# Fitting a helical minibinder to an Hpt domain

A surface that mixes oily and charged groups poses a chemical problem: covering hydrocarbon is generally favorable, but stripping water from a polar group has a cost. This site on an Hpt domain from Eubacteriales presents that mixture, with leucines and aromatic rings among lysines, arginines and an asparagine.

Target sequence: MTLEQFYDTIGGDYKKTISRLSSEALVKKFVLKYADDRTCLELADAIESQDWSAAFRAAHTLKGIALNLGFDSLYTVSSELTEVLRGGRPLTDMSLWTAVDAGNANIVRAIGEIDA

Starting binder, 67 residues: SNNETKEELFKAFIKLIKKYLIQIYKAIKKIKKAKKEGDDDEVEELEDELEDLISQVPMAIIYYFAD

Structure prediction before any mutation:
């Protein structure tokens, strides 16, 4: 798929992201690097361990990455998760984590389908 | 396999870093103004925004230089 089709697939805004990051080549470089980012794995580990402070930090980092790369759908759910975890508060509604996990999985899968 | 030279890609990266630094500077100015006006809700919102902006710089650096 093209980089534009990738953004359509993952619920992002291609044109806005190109404008923010100044170059399609830079956007593609950053998007391809996201497949190696461990932040969502760290978030999963923190939630499983009930380490709510670590979960907050990972969610906040993931929110920042999603903002930078124009992953608007992931940004929305990561931002909500960050706020419910703020202050190290326990996660009581797993639906937010399920949405973040699914959003990350969709992005990683779609990256593997971007044209060389 | 690429439509840009290494030099053009690096220029785009530097432009992005400059853009983030300008946004950080503007956010700091807004926070100072909001504090003088006593708008505590706006200060909190702007400080959250500043934290997000500050985090963008090291992330862009890591992503640009990662193998």
């Amino acid at each position: 798929m093209t980089l534009e089709q990738f953004y359509d697939t993952i619920g992002g805004d291609y044109k806005k992201t190109i404008s923010r990051l100044s170059s399609e080549a830079l956007v593609k470089k950053f998007v391809l690097k996201y497949a190696d980012d461990r932040t969502c794995l760290e978030l999963a580990d923190a939630i499983e361990s009930q380490d709510w402070s670590a979960a907050f930090r990972a969610a906040h980092t993931l929110k920042g990455i999603a903002l930078n790369l124009g992953f608007d759908s992931l940004y929305t759910v990561s931002s909500e998760l960050t706020e419910v975890l703020r202050g190290g508060r326990p996660l009581t509604d797993m639906s937010l984590w399920t949405a973040v996990d699914a959003g990350n999985a969709n992005i990683v899968r779609a990256i593997g389908e971007i044209d060389a | 396999s690429n439509n840009e030279t290494k030099e053009e890609l690096f220029k785009a990266f530097i432009k992005l870093i400059k853009k983030y630094l300008i946004q950080i500077y503007k956010a700091i100015k807004k926070i100072k103004k909001a504090k003088k006006e006593g708008d505590d809700d706006e200060v909190e919102e702007l400080e959250d925004e500043l934290e997000d902006l500050i985090s963008q710089v090291p992330m862009a650096i890591i992503y640009y230089f990662a193998d």

All structures and binding effects here come from computation rather than measurement. Each trial edits the parent sequence, meaning the best design so far, and is compared with it. Edited residues always belong to the binder.

## Trial 1: Gln56 to Thr

The Gln56 to Thr variant shows essentially unchanged predicted binding. This helix 2 position still touches target Asn68 but loses its hydrogen bond to the target's Gly64 backbone. New contacts elsewhere may compensate. The parent sequence keeps Gln.

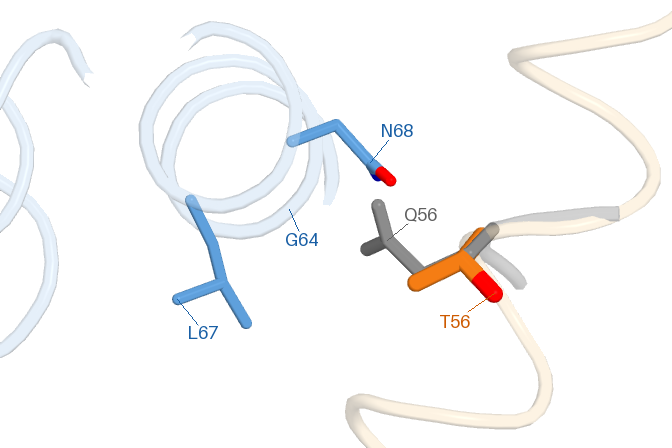
Gln56 to Thr, with the old side chain gray, the new one orange, and target Gly64, Leu67 and Asn68 blue. In every panel, a dashed line is a polar contact in that particular model; the text counts only contacts that most of the models share.

## Trial 2: Asp52 to Leu

After Asp52 to Leu, the predicted affinity is higher. Helix 2 trades a salt bridge with target Lys63 for packing against target His60, Lys63 and Gly64, where leucine may suit the histidine ring and the lysine's hydrocarbon stem. Binder Asp48 also gains a hydrogen bond to target His60 and a salt bridge with target Arg86. The edit is carried forward.

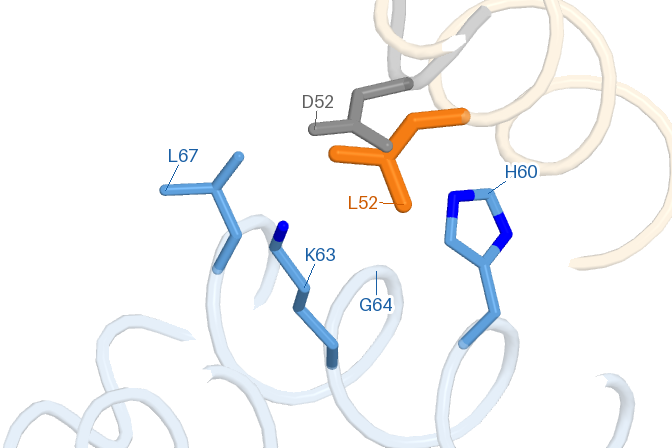
Asp52 to Leu beside target His60, Lys63, Gly64 and Leu67.

## Trial 3: Tyr64 to Val

Modelled with the target, the Tyr64 to Val variant appears to be a far weaker binder. From helix 2, tyrosine lies against target Leu26, Lys29 and Phe30, and its backbone hydrogen-bonds to that lysine. Valine retains only the Phe30 contact and is probably too short to cover the patch. Tyr stays.

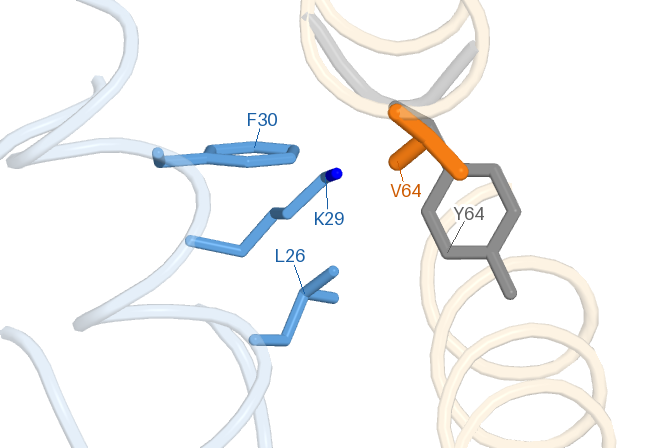
Tyr64 to Val beside target Leu26, Lys29 and Phe30.

## Trial 4: Glu51 to Asn

As far as predicted binding goes, Glu51 to Asn is neutral. Glutamate rests against target His60 from helix 2, while asparagine finds no lasting partner, suggesting that this contact contributes little. The edit is dropped.

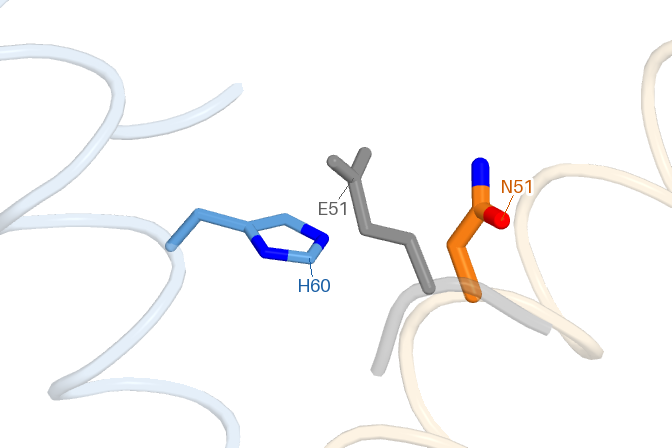
Glu51 to Asn near target His60.

## Trial 5: Pro58 to Lys

The Pro58 to Lys variant shows better predicted binding. Neither residue holds a contact with the target, so the effect seems indirect. Proline lacks the amide hydrogen used in helical hydrogen bonding, and replacing it may steady helix 2. Nearby, binder Met59 now reaches target Phe30, and binder Gln56 exchanges its bond to target Gly64 for a backbone hydrogen bond to target Asn68. Lys58 joins the parent sequence.

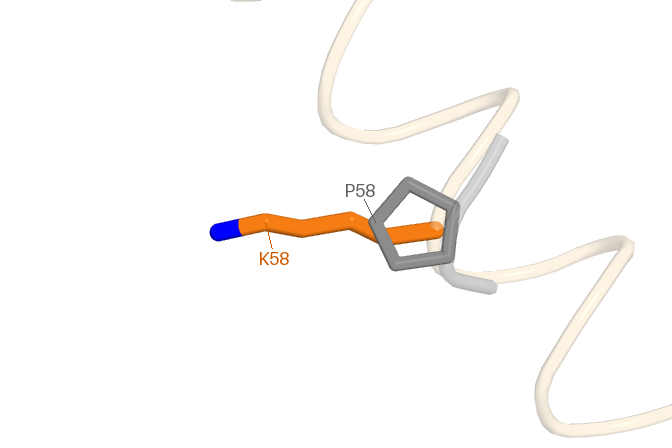
Pro58 to Lys, with no target residue close enough to draw.

## Trial 6: Leu9 to Trp, Tyr20 to Arg, Met59 to Phe, Tyr64 to Trp

After Leu9 to Trp, Tyr20 to Arg, Met59 to Phe and Tyr64 to Trp, the computed affinity is far lower. On helix 1, position 9 exchanges target Leu26 for Lys29, and position 20 lets go of target Asn68. Binder Phe59 keeps methionine's partners, but Trp64 loses target Phe30. The larger rings may shift the fit, though no single edit can be blamed. None is kept.

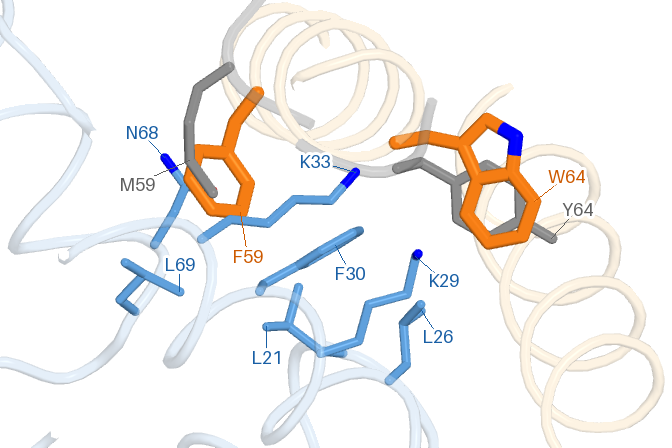
Met59 to Phe and Tyr64 to Trp among target residues including Leu26, Lys29, Phe30 and Asn68.

## Trial 7: Tyr64 to Arg

In the modelled complex, the Tyr64 to Arg variant seems a weaker binder. The ring's contacts with target Leu26, Lys29 and Phe30 vanish, and a positive charge sits near that lysine. Lost packing and repulsion probably both contribute, and Tyr remains.

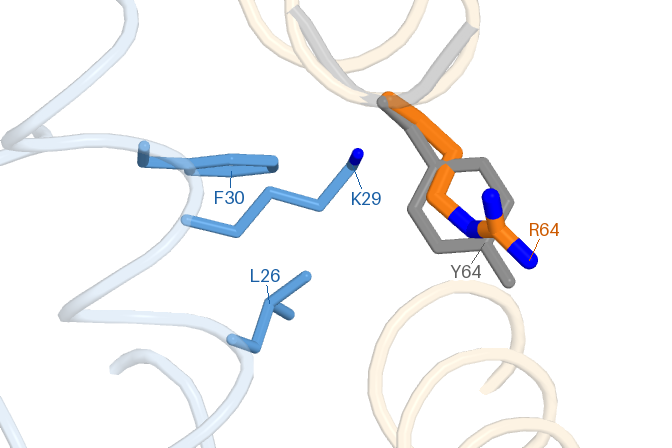
Tyr64 to Arg with target Leu26, Lys29 and Phe30.

## Trial 8: Glu4 to Gln

For binding, Glu4 to Gln is predicted to be neutral. This helix 1 position does not engage the target with or without its charge. The parent sequence stands.

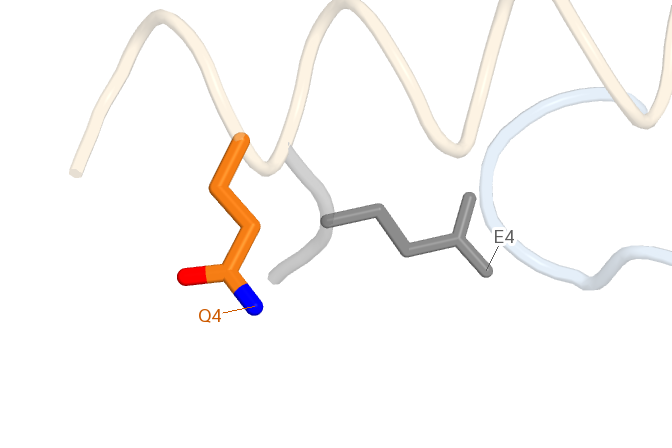
Glu4 to Gln, with the old binder laid onto the new pose and no target residue near enough to draw.

## Trial 9: Tyr64 to Phe

The Tyr64 to Phe variant shows about the same computed binding. Phenylalanine preserves the contacts with target Leu26, Lys29 and Phe30, including the backbone hydrogen bond. The ring therefore seems to matter and the hydroxyl to be dispensable. With no gain, Tyr stays.

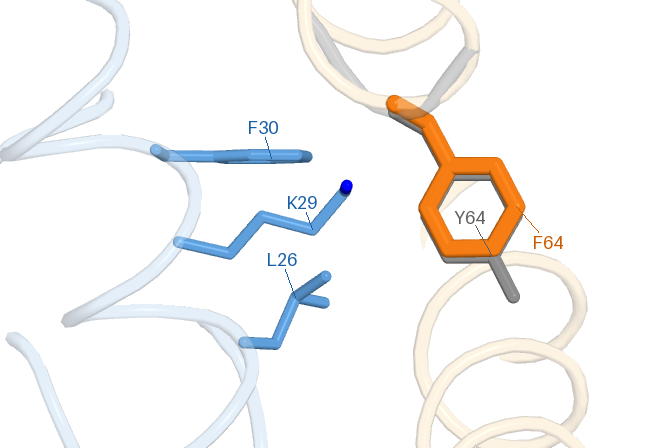
Tyr64 to Phe against target Leu26, Lys29 and Phe30.

## Trial 10: Ala60 to Leu

After Ala60 to Leu, the expected affinity is about the same. This helix 2 position keeps target Phe30 and adds Asn68, but binder Met59 and Tyr20, respectively, lose their packing against those residues. The changes may cancel out, and Ala is retained.

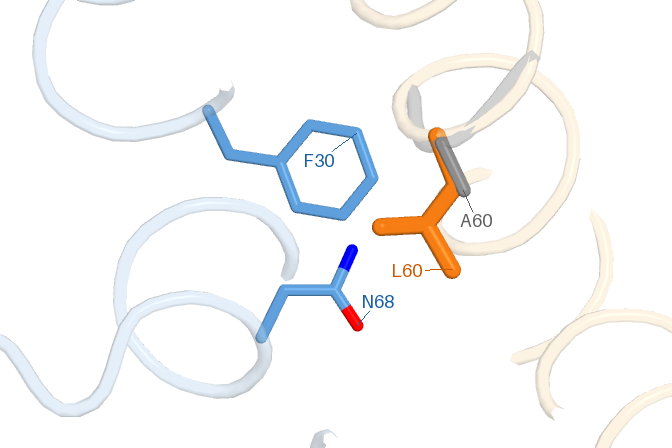
Ala60 to Leu beside target Phe30 and Asn68.

## Trial 11: Glu51 to Met

Modelled with the target, the Glu51 to Met variant seems no different as a binder. Glutamate now only grazes target His60, whereas methionine settles against it and target Phe56. The added contact brings no evident benefit, so Glu remains.

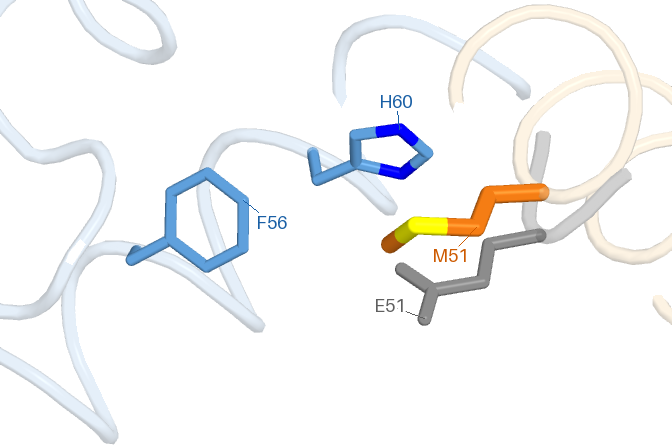
Glu51 to Met near target Phe56 and His60.

## Trial 12: Glu45 to Ile

In terms of computed binding, Glu45 to Ile is neutral. Neither side chain has a persistent target partner from this part of helix 2, which probably explains the indifference. The edit is not kept.

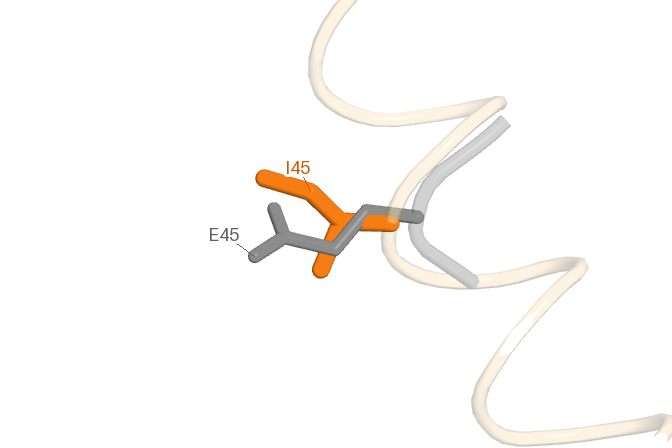
Glu45 to Ile, with no target residue within drawing range.

## Trial 13: Leu9 to Tyr, Ala12 to Glu, Glu51 to Asp, Ala60 to His

The variant combining Leu9 to Tyr, Ala12 to Glu, Glu51 to Asp and Ala60 to His shows much poorer predicted binding. Binder Glu12 and His60 gain hydrogen bonds to target Ser23 and Asn68, respectively, while position 51 stays marginal. However, position 9 loses target Leu26, and binder Tyr20 and Gln56 each give up part of their hold on target Asn68. The new polar groups may disturb existing packing, but their effects cannot be separated. The set is discarded.

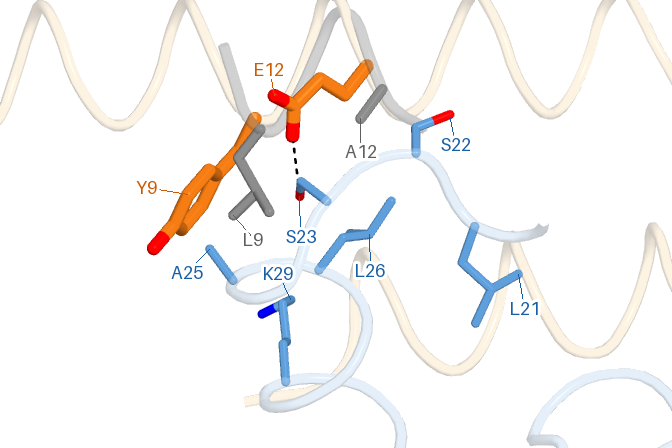
Leu9 to Tyr and Ala12 to Glu near target residues including Ser23, Ala25 and Leu26.

## Trial 14: Leu16 to Ala, Ser55 to Val, Gln56 to Met, Met59 to Gln

After Leu16 to Ala, Ser55 to Val, Gln56 to Met and Met59 to Gln, the predicted affinity is higher. On helix 1, Ala16 sits against target Leu21, where leucine made only glancing contacts. On helix 2, Val55 meets target Thr61, and Met56 adds target Leu67. Binder Gln59 keeps target Ile65 but trades Phe30, Asn68 and Leu69 for Thr61. The helices may seat more snugly, although no edit earns individual credit. All four enter the parent sequence.

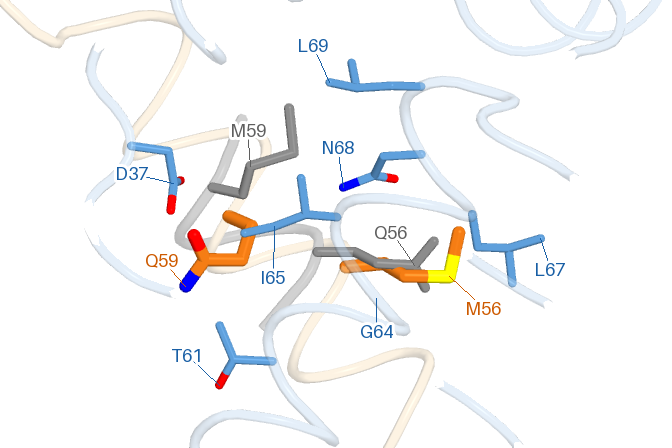
Met59 to Gln and Gln56 to Met with target residues including Thr61, Ile65, Leu67 and Asn68.

## Trial 15: Tyr64 to Pro

The Tyr64 to Pro variant is modelled as a far weaker binder. It cannot be placed reliably on the target, so its contacts are unknown. Proline removes the ring that covers target Leu26, Lys29 and Phe30, and may also distort the helix. The edit is rejected.

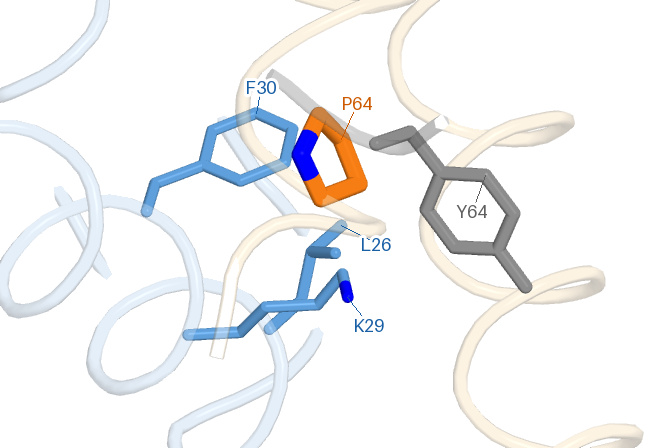
Tyr64 to Pro, laid onto the earlier design's pose beside target Leu26, Lys29 and Phe30.

## Trial 16: Ala60 to Leu

As far as predicted binding goes, Ala60 to Leu is neutral in this parent sequence too. Leucine adds target Leu21 and Asn68 to alanine's Phe30 contact, while binder Phe13 loses target Leu26. There appears to be room for the bulk but no reward, so Ala stays.

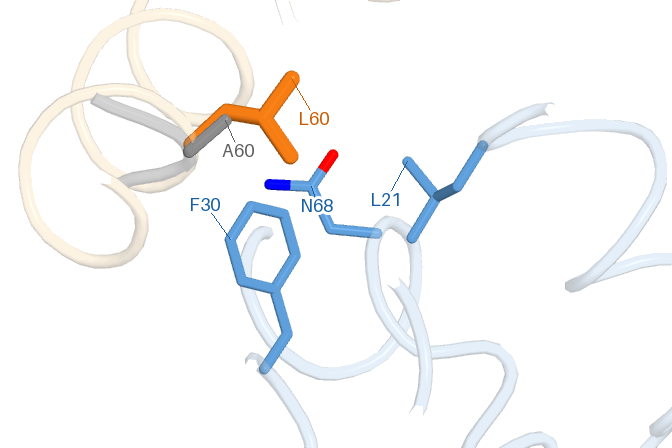
Ala60 to Leu among target Leu21, Phe30 and Asn68.

## Trial 17: Met56 to Gln

The Met56 to Gln variant shows roughly unchanged predicted binding. Glutamine keeps the contacts with target Gly64, Leu67 and Asn68 and adds a side-chain hydrogen bond to the last. This reversal suggests that the gain in trial 14 does not depend on methionine, though the parent sequence retains it.

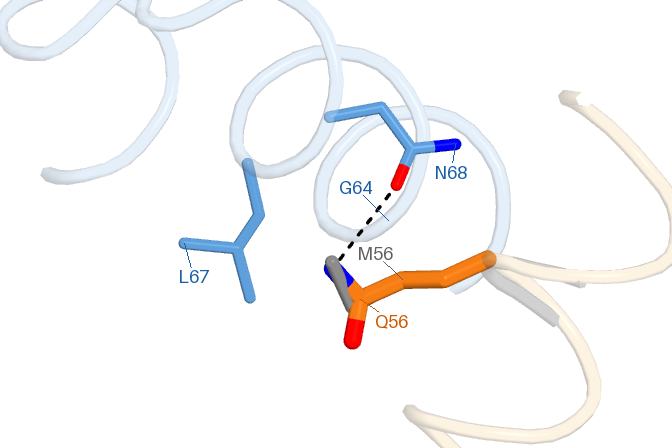
Met56 to Gln beside target Gly64, Leu67 and Asn68.

## Trial 18: Ala12 to Ser, Tyr20 to Phe, Leu52 to Phe, Ala66 to Leu

After Ala12 to Ser, Tyr20 to Phe, Leu52 to Phe and Ala66 to Leu, the computed affinity is much lower. Binder Ser12 hydrogen-bonds to target Ser23, and binder Phe52 spreads across target His60, Lys63, Gly64 and Leu67. But position 20 loses its hydrogen bond to target Asn68 and most of its packing, while loop position 66 swaps packing against target Lys33 for a backbone hydrogen bond. The missing hydroxyl is a plausible but unproven cause. None is kept.

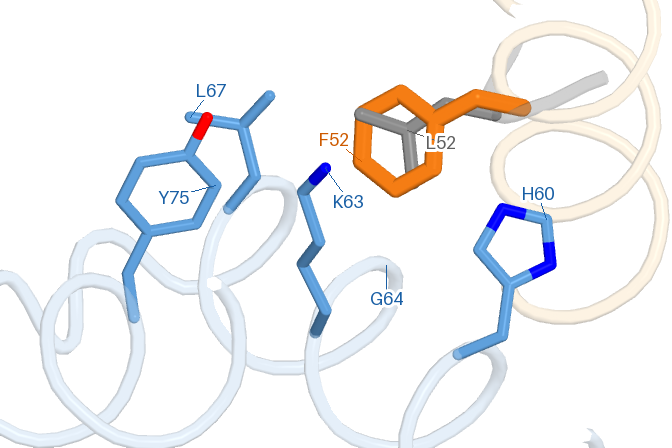
Leu52 to Phe with target His60, Lys63, Gly64, Leu67 and Tyr75.

## What this target wants from a binder

The best design comes from trial 14 and carries Leu16 to Ala, Asp52 to Leu, Ser55 to Val, Gln56 to Met, Pro58 to Lys and Met59 to Gln. It is predicted to bind far better than the start, with a confidently modelled interface.

Final sequence: SNNETKEELFKAFIKAIKKYLIQIYKAIKKIKKAKKEGDDDEVEELEDELELLIVMVKQAIIYYFAD

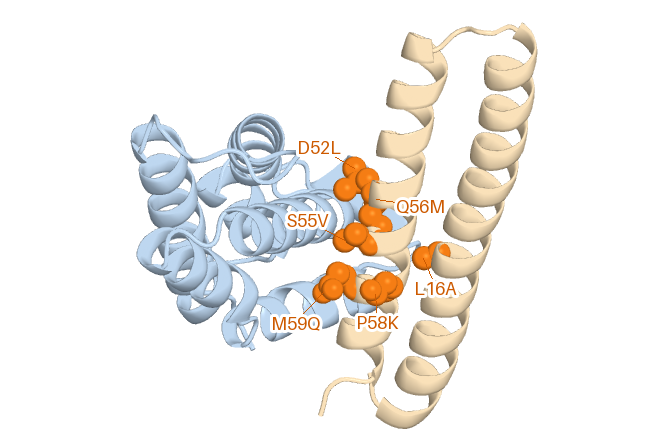
The final complex, with the target pale blue, the binder pale orange and side chains that differ from the start as orange spheres.

The predictions most clearly favor Tyr or Phe at binder position 64, covering target Leu26, Lys29 and Phe30. They also prefer Leu over Asp at 52, beside target Lys63, and Lys over Pro at 58 within the helix. Small Ala16, branched Val55 and polar Gln59 are favored as a group, with either Met or Gln at 56.

In the model, binder Tyr63 lies across target Phe30, Lys33 and Tyr34 and hydrogen-bonds to target Asp37. Binder Tyr20 hydrogen-bonds to target Asn68, binder Leu9 and Phe13 cover target Leu26, and binder Asp48 pairs with target Arg86. These look worth preserving, though none is tested alone.

The predictions argue against Val, Arg or Pro at binder position 64, and each combination that introduces larger rings fares much worse, though the cause is unresolved. Extra contact at 51 or 60 brings no computed gain, so covering the patch around target Phe30 with a well-fitting ring appears to matter more than simply touching more surface.